# Reading a nanobody interface on ribosomal protein L23a

Target, ribosomal protein L23a from Boreoeutheria (possibly a single domain): MKKIEDNNTLVFIVDVKANKHQIKQTVKKLYDIDVAKVNTLIRPDGEKKAYVQLAPDYDALDVANKIGII

Starting nanobody: QVQLQESGGGLVQAGGSLRLSCAASGRTIDDLVIGWFRKAPGKEREFVAAIIVASDLAYYADSVKGRFAFSRDNAKNTVYLQMNSLKPEDTAVYYCVALLLVITDSGLPKVKKYWGQGTQVTVSS

A model of the two together, with the target as the first chain:
């Protein structure tokens, strides 16, 4: 059953050398979640951010559990 | 690296409202997952609510759904928790927590947690 979630997107701080494919595989492996899309942004200070959009059928509470909020 | 300052606690009668604030410094709240936990005397700390700030995606414990709601003020780098229809069982010290999700160059995942000092909420019957 789908949850209605706006953007269902996590933000990660990543190494500037990491590409979208590496980030996607790491998140899948680490958190056992399906990743729909990864976008990256490098800030002027050199820090790289990854916006990791999850598959739309994920349960919001399950995601909160997997990242350790609960 | 991230510092949190809670405010907005106090004494309120049952049925009343309070708005808790979690002001962050050191990093934009858009990089963070912000959560609230509460600790009552003689009880274990329990999850109250959390928000993935960048996506405006919020989660609430069943005990507070429909009564508590997140909002934000980007200019103040602050997340708010509006608490309505308060009950005596909501009495606790409320702690704000920030999570920063990191993947290092060695590919190791890290979740950095930053805690506030807590703000007391007391709901009288």
């Amino acid at each position: 059953m789908k949850k209605i979630e706006d953007n269902n997107t996590l933000v990660f701080i990543v190494d500037v050398k990491a590409n979208k494919h590496q980030i996607k595989q790491t998140v899948k492996k680490l958190y056992d979640i399906d990743v729909a899309k990864v976008n990256t942004l490098i800030r002027p200070d050199g820090e790289k951010k990854a916006y990791v959009q999850l598959a739309p059928d994920y349960d919001a509470l399950d995601v909160a559990n997997k990242i350790g909020i609960i | 690296q991230v510092q949190l300052q809670e405010s907005g606690g106090g004494l309120v009668q049952a049925g009343g409202s309070l708005r808790l604030s979690c002001a962050a410094s050191g990093r934009t709240i858009d990089d963070l997952v912000i959560g609230w936990f509460r600790k009552a005397p003689g009880k274990e700390r329990e999850f109250v609510a959390a928000i993935i700030v960048a996506s405006d995606l919020a989660y609430y414990a069943d005990s507070v759904k429909g009564r508590f709601a997140f909002s934000r003020d980007n200019a103040k780098n602050t997340v708010y928790l509006q608490m309505n229809s308060l009950k005596p069982e909501d009495t606790a010290v409320y702690y704000c927590v920030a999570l920063l999700l990191v993947i290092t160059d060695s590919g190791l995942p890290k979740v950095k947690k930053y805690w506030g000092q807590g703000t007391q909420v007391t709901v009288s019957s």

The site combines a target strand, T9 to V14, with helical surfaces around T26–Y31 and A60–I67, the I69–I70 tail, and a charged patch of R43, E47 and K49. The nanobody's CDR3 hydrogen-bonds along the strand, CDR1 faces the charges, and CDR2 lies near target N8–L10. Both chains are numbered sequentially.

Every structure and binding effect here is computed, not measured. Each mutant is made from the parent sequence, the best design so far, and replaces it only by doing better.

## 1. P109I

In CDR3, P109 rests against target L30. For P109I, the prediction is no real difference. Isoleucine adds target F12 and Y31, but the wider contact brings no clear benefit here, and proline stays.

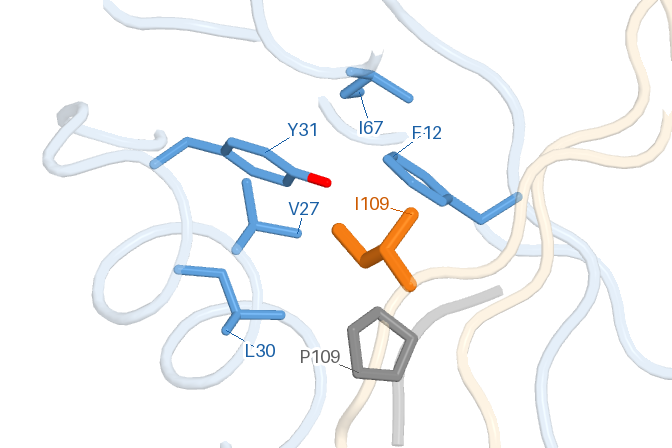
P109I near target F12, L30 and Y31, with the old side chain gray, the new one orange and target residues blue. Each close-up shows one of several predicted models, with close polar atoms joined by dashes; the discussion ignores those that don't recur across predictions.

## 2. S55F/L57F/I103F

In CDR2, S55 hydrogen-bonds to the target's T9 backbone and L57 touches its N8; CDR3's I103 sits against target F12, V14 and T26. Consider three phenylalanines here, which tend to worsen predicted binding. F103 also reaches target I23 and V27, but F55 loses the hydrogen bond and binder I52 leaves target L10. Those losses may outweigh the added packing.

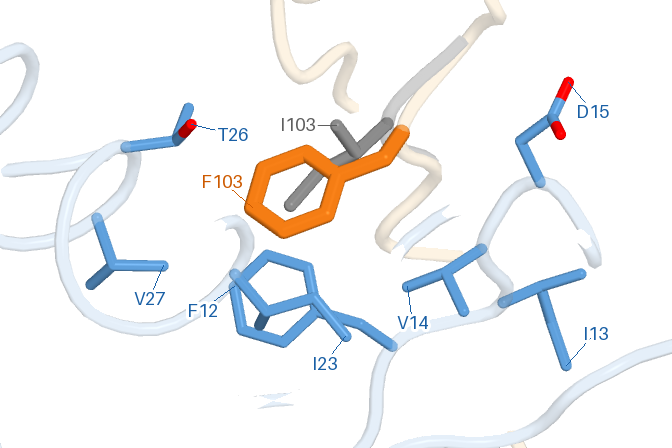
I103F among target F12, V14, I23, T26 and V27.

## 3. S55G/I103M/K113P

All three original residues bond to target backbone: S55 at T9, I103 at I13 and D15, and CDR3's K113 at G68. With these mutations in place, the modelled target is engaged less well than by the parent sequence. Of those bonds, only the pairing with I13 survives, which plausibly explains the decline.

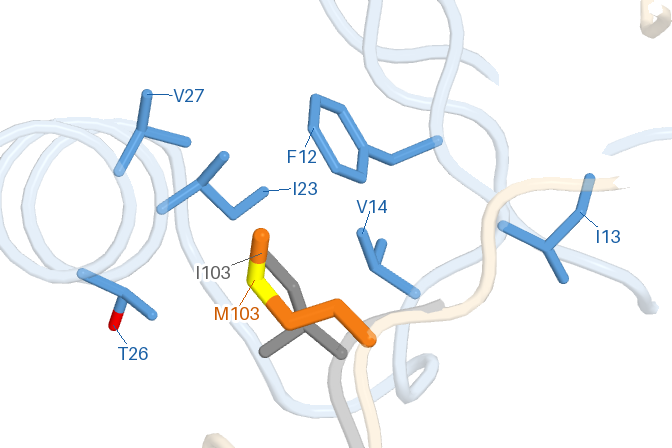
I103M beside target F12, I13, V14 and T26.

## 4. A54V/S55A/K113F

CDR2's A54 grazes target V11, while S55 and K113 bond to target T9 and G68. The computed call is worse. Valine settles against V11, but both hydrogen bonds go, as does binder D31's salt bridge to target R43. The new nonpolar contact probably cannot repay the polar losses.

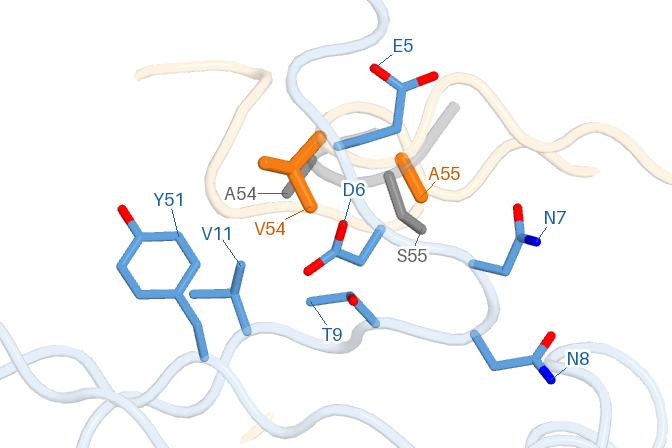
S55A and A54V near target D6, T9 and V11.

## 5. D31Q/L57Y

CDR1's D31 forms salt bridges with target R43 and K49, and L57 touches target N8. Consider D31Q/L57Y, which makes predicted binding far worse. The nanobody can no longer be placed reliably. Removing a carboxylate between two positive charges is a reasonable suspect, but tyrosine may share the blame.

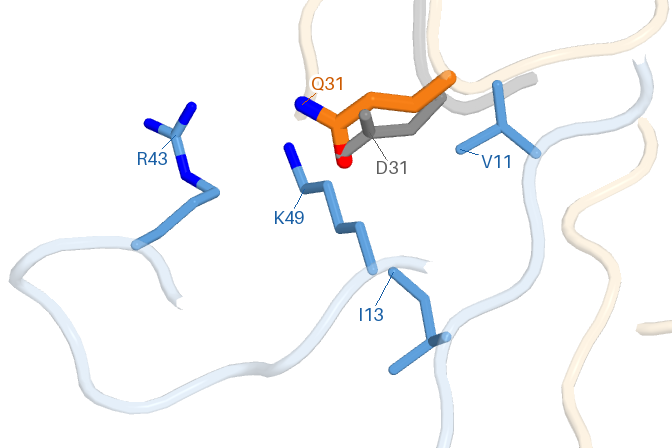
D31Q with target I13, R43 and K49.

## 6. I103S/D105N/P109I

Along CDR3, I103 covers target F12, V14 and T26, D105 lies against the like-charged target D15, and P109 meets target L30. With this trio in place, predicted engagement is worse. Serine keeps the backbone pairing with target I13 but loses the packing, and N105 has no lasting partner. I109 reaches target F12, V27 and Y31, apparently too little compensation.

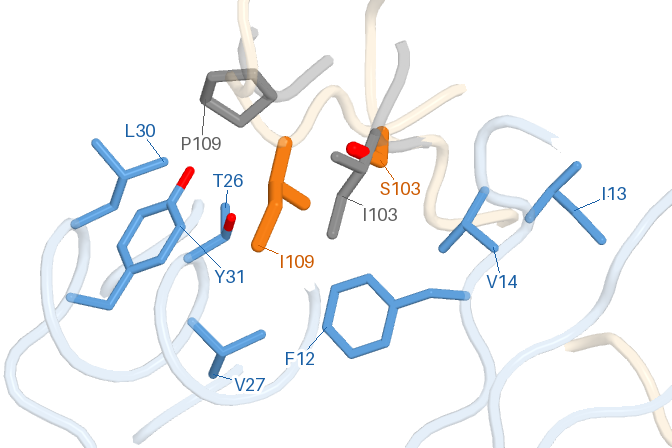
I103S and P109I near target F12, I13, V27 and Y31.

## 7. I52Y/L100Y/P109T

CDR2's I52 contacts target L10; CDR3's L100 and P109 contact target I13 and L30. The predicted verdict is far worse. Both tyrosines keep those partners, but threonine only skims the helix, S55 loses its hydrogen bond, and binder L101 leaves target L10. The larger rings may displace their neighbours.

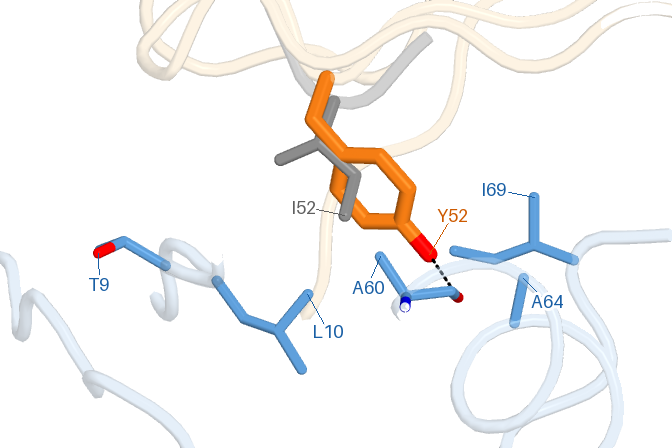
I52Y beside target L10, A64 and I69.

## 8. D30T/I52T

CDR1's D30 scarcely reaches target V11, while I52 leans on target L10. Consider two threonines, which tend to leave predicted binding alone. T30 remains peripheral, T52 largely releases L10, and binder V111 picks up target Y31. The I52 contact looks dispensable, but neither mutation is kept.

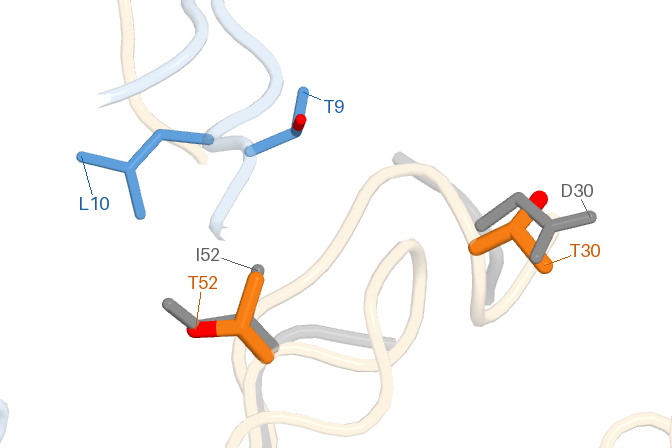
I52T and D30T, shown with target T9 and L10.

## 9. R27E/T28S/L101I

In CDR1, R27 touches target I13 and salt-bridges to its E47, while T28 brushes target R43. CDR3's L101 covers target L10 and F12 and pairs with the I13 backbone. With all three mutated, predicted engagement is far worse, and no dependable pose emerges. Glutamate could repel E47, and a β-branched residue at 101 could disturb the strand's fit.

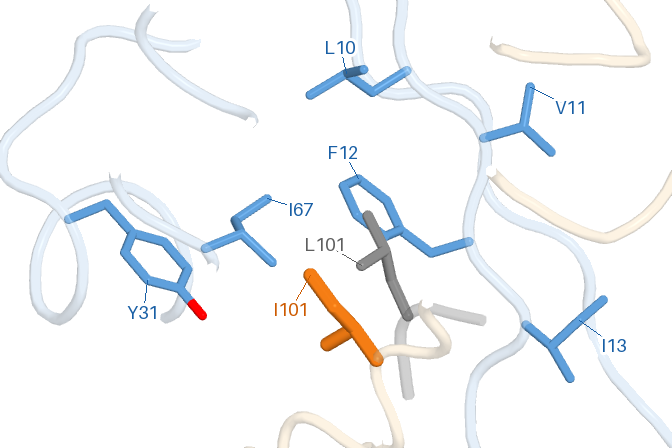
L101I with target L10, F12 and I13.

## 10. S55H/L101I/P109V

S55 bonds to target T9, L101 lies along the target strand, and P109 touches target L30. The computed call is far worse, with the complex too uncertain to read contacts from. Sharing L101I with the previous mutant casts suspicion on that mutation, although neither isolates it.

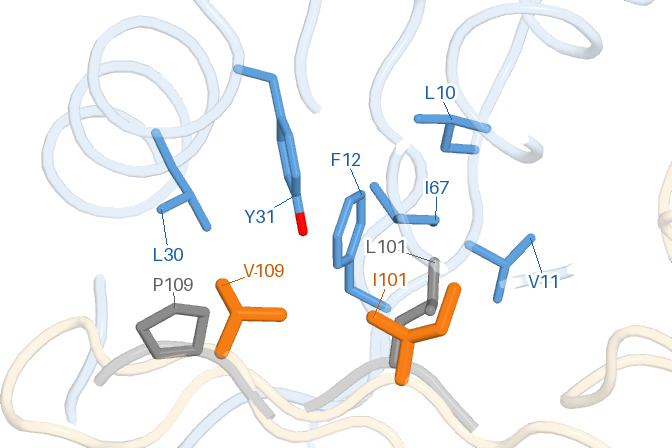
L101I and P109V with target L10, F12, L30 and Y31.

## 11. G107L

CDR3's G107 makes only glancing contact with target T26. Consider G107L, which tends to improve predicted binding. Leucine lies against target Q22, probably burying helical surface that glycine leaves open. As the sole change it earns the credit, and it enters the parent sequence.

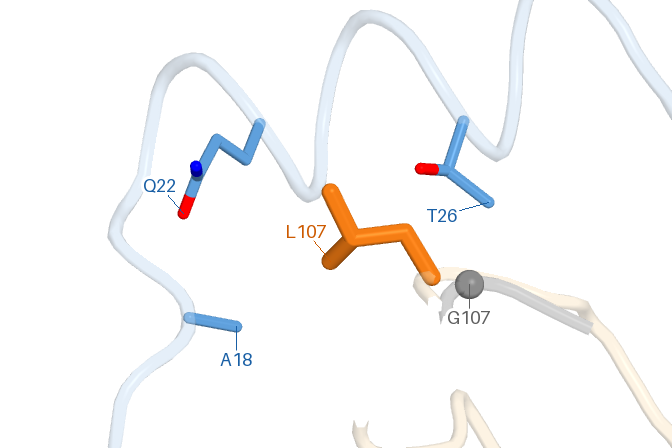
G107L near target A18, Q22 and T26.

## 12. V33W/L101Y/D105Y

CDR1's V33 touches target I69, L101 target L10 and F12, and D105 target D15. With three aromatics in place, the modelled target is engaged far less well. The nanobody shifts: W33 moves to target L10 and the V11 backbone, Y101 trades L10 for target I67, and Y105 stays on D15. The original arrangement seemingly lacks room for so much bulk.

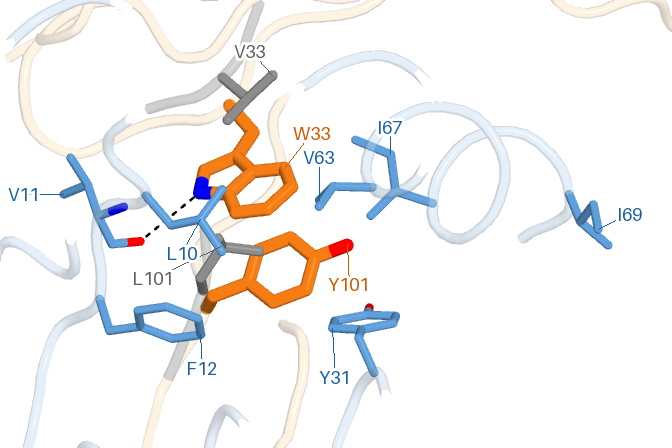
L101Y and V33W among target L10, V11, F12 and I67.

## 13. V111I

CDR3's V111 sits at the fringe of target Y31 and I67. The prediction for V111I is about the same binding. The extra carbon firms up contact with I67, perhaps too modestly to matter, and valine stays.

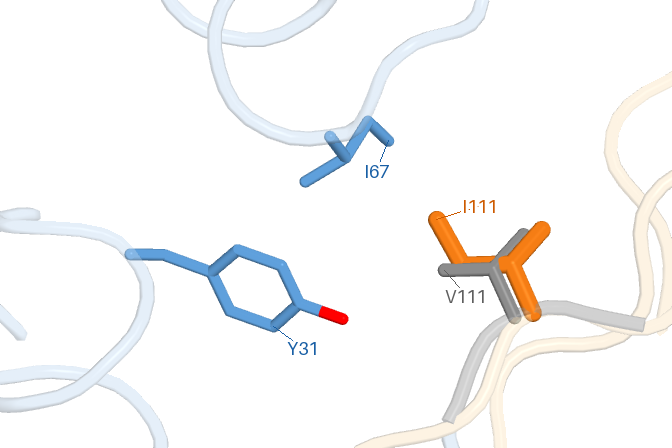
V111I beside target Y31 and I67.

## 14. V33Q

V33 rests on target I69. Consider V33Q, which leaves predicted binding essentially unchanged. Glutamine only brushes target A64 and I69, and binder A50 and I52 lose packing, while framework F37 gains target I70. These changes may roughly cancel, and the parent sequence stands.

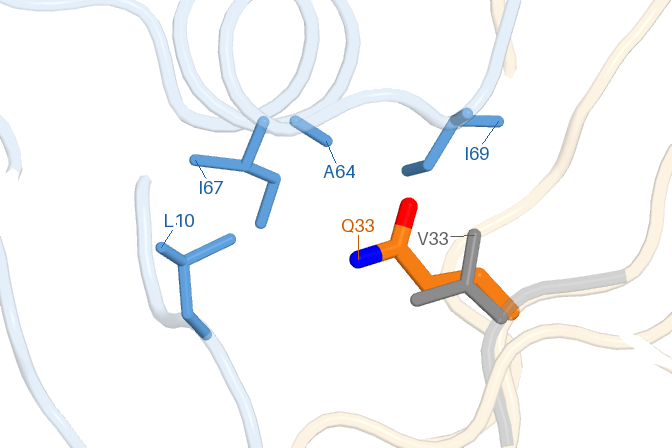
V33Q near target A64, I67 and I69.

## 15. A54G/P109I

A54 is marginal to target V11, and P109 now contacts target T26, L30 and Y31. With A54G/P109I in place, predicted engagement is better, and both are carried forward. Isoleucine adds target F12 and V27, and binder D30 gains a backbone hydrogen bond to target K49, though some packing on target L10 and I13 goes. Since P109I alone is neutral in the starting sequence, the gain may come from G54 or depend on context, including L107.

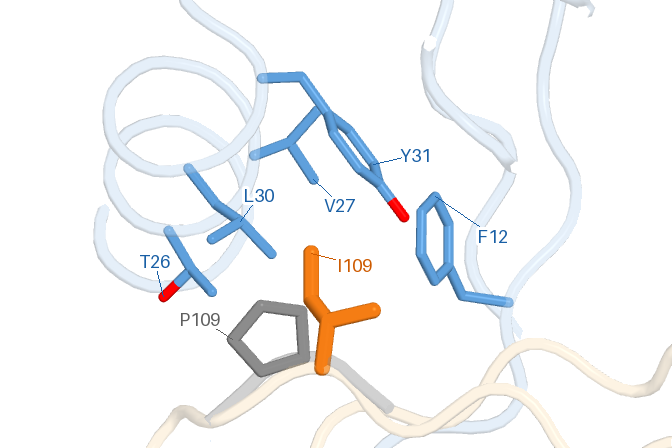
P109I among target F12, T26, V27, L30 and Y31.

## 16. V33I

V33 still contacts target I69. The computed call on V33I is no appreciable difference. Isoleucine keeps the same partner and is not adopted. Together with V33Q, this suggests the position tolerates moderate changes.

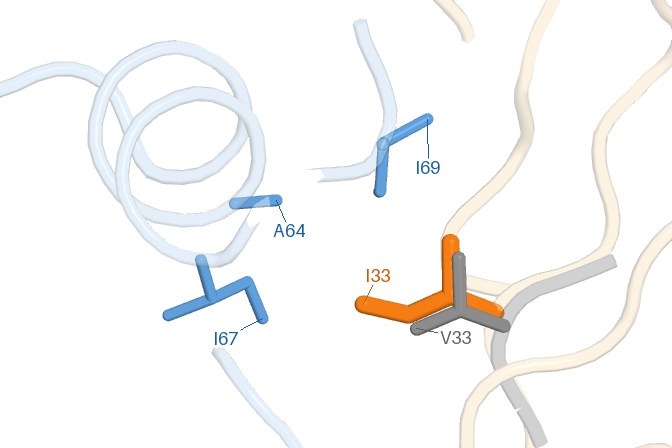
V33I beside target A64, I67 and I69.

## 17. Y59F/V111E/K113F

CDR2's Y59 now covers target A60, V63, A64 and I69; V111 skims target Y31 and I67, and K113 only grazes target G68. Consider this combination, which improves predicted binding and becomes the parent sequence. F59 retains the helix contacts but not I69, E111 hydrogen-bonds to Y31, and F113 stays peripheral. The new bond is an attractive explanation, but none of the three is tested alone.

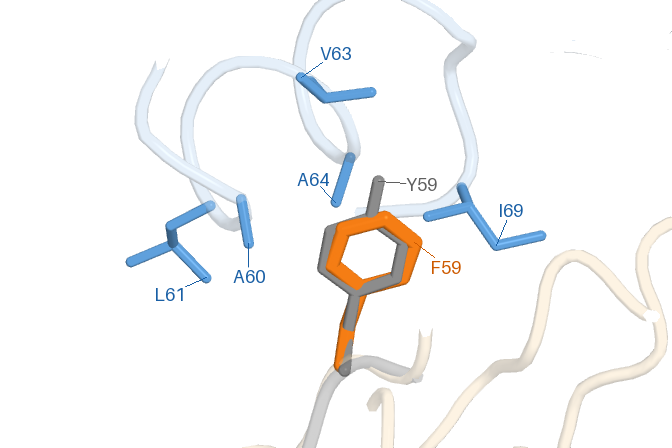
Y59F near target A60, V63 and A64.

## 18. I52T/L57F/L101N

I52 now sits loosely near target L10, L57 touches target N8, and L101 meets target F12 and the I13 backbone. With these mutations in place, predicted engagement is far worse. T52 stays marginal, F57 adds target A60 and V63, N101 keeps leucine's partners, and binder A50 loses target I69. The contacts hardly explain so large a drop; burying a polar amide against F12 might.

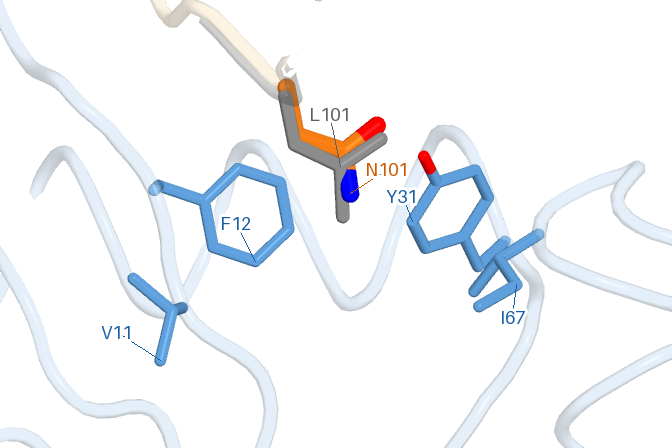
L101N among target V11, F12, Y31 and I67.

## 19. G54A/F59Y/I109A

G54 lies near target V11 and Y51, F59 covers target A60, V63 and A64, and I109 spans target F12, T26, L30 and Y31. The predicted verdict is worse. A54 remains marginal, Y59 moves to target L61, and A109 keeps only L30. Uncovering that hydrophobic patch probably hurts, though the two reversions may contribute.

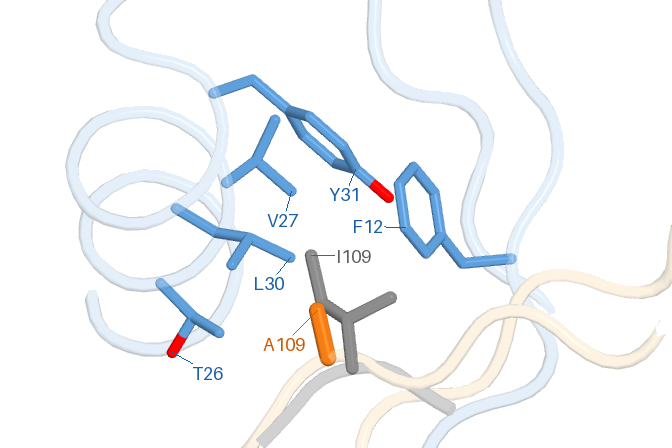
I109A near target F12, T26, L30 and Y31.

## What this target wants

The best design carries A54G/Y59F/G107L/P109I/V111E/K113F and is predicted to bind far better than the starting nanobody.

Final sequence: QVQLQESGGGLVQAGGSLRLSCAASGRTIDDLVIGWFRKAPGKEREFVAAIIVGSDLAFYADSVKGRFAFSRDNAKNTVYLQMNSLKPEDTAVYYCVALLLVITDSLLIKEKFYWGQGTQVTVSS

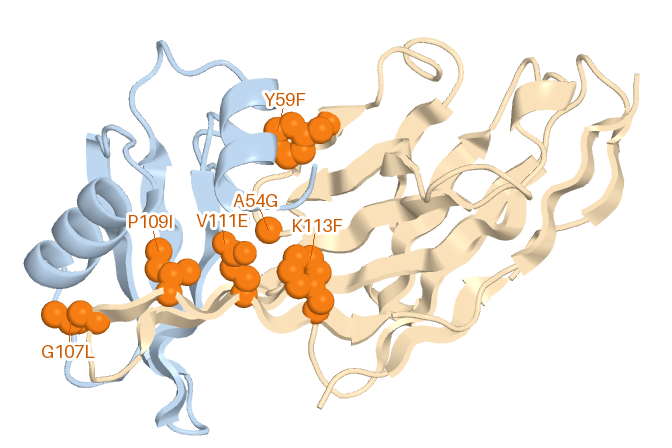
The final complex, with the target pale blue, the binder pale orange and side chains that differ from the start as orange spheres.

The predictions favor a CDR3 that pairs its backbone with target I13 and D15 while laying aliphatic side chains over the strand and adjoining helix. L101 and I103 cover target F12, L107 reaches target Q22, and I109 bridges F12 and the helix. Only L107 shows a benefit in isolation.

Around that core, the favored designs keep specific polar partners: R27 with target E47, D31 with target R43 and K49, S55 with the target T9 backbone and, in the best, E111 with target Y31. Nonpolar F59 covers the second helix, while binder V33, F47, A50 and L99 meet the target's tail.

Positions 33, 52 and 111 accept some variation. The predictions disfavor replacing L101, S55 or I103, removing the CDR1 salt bridges, and crowding the interface with several aromatics, although each of these warnings comes from mutations made in combination.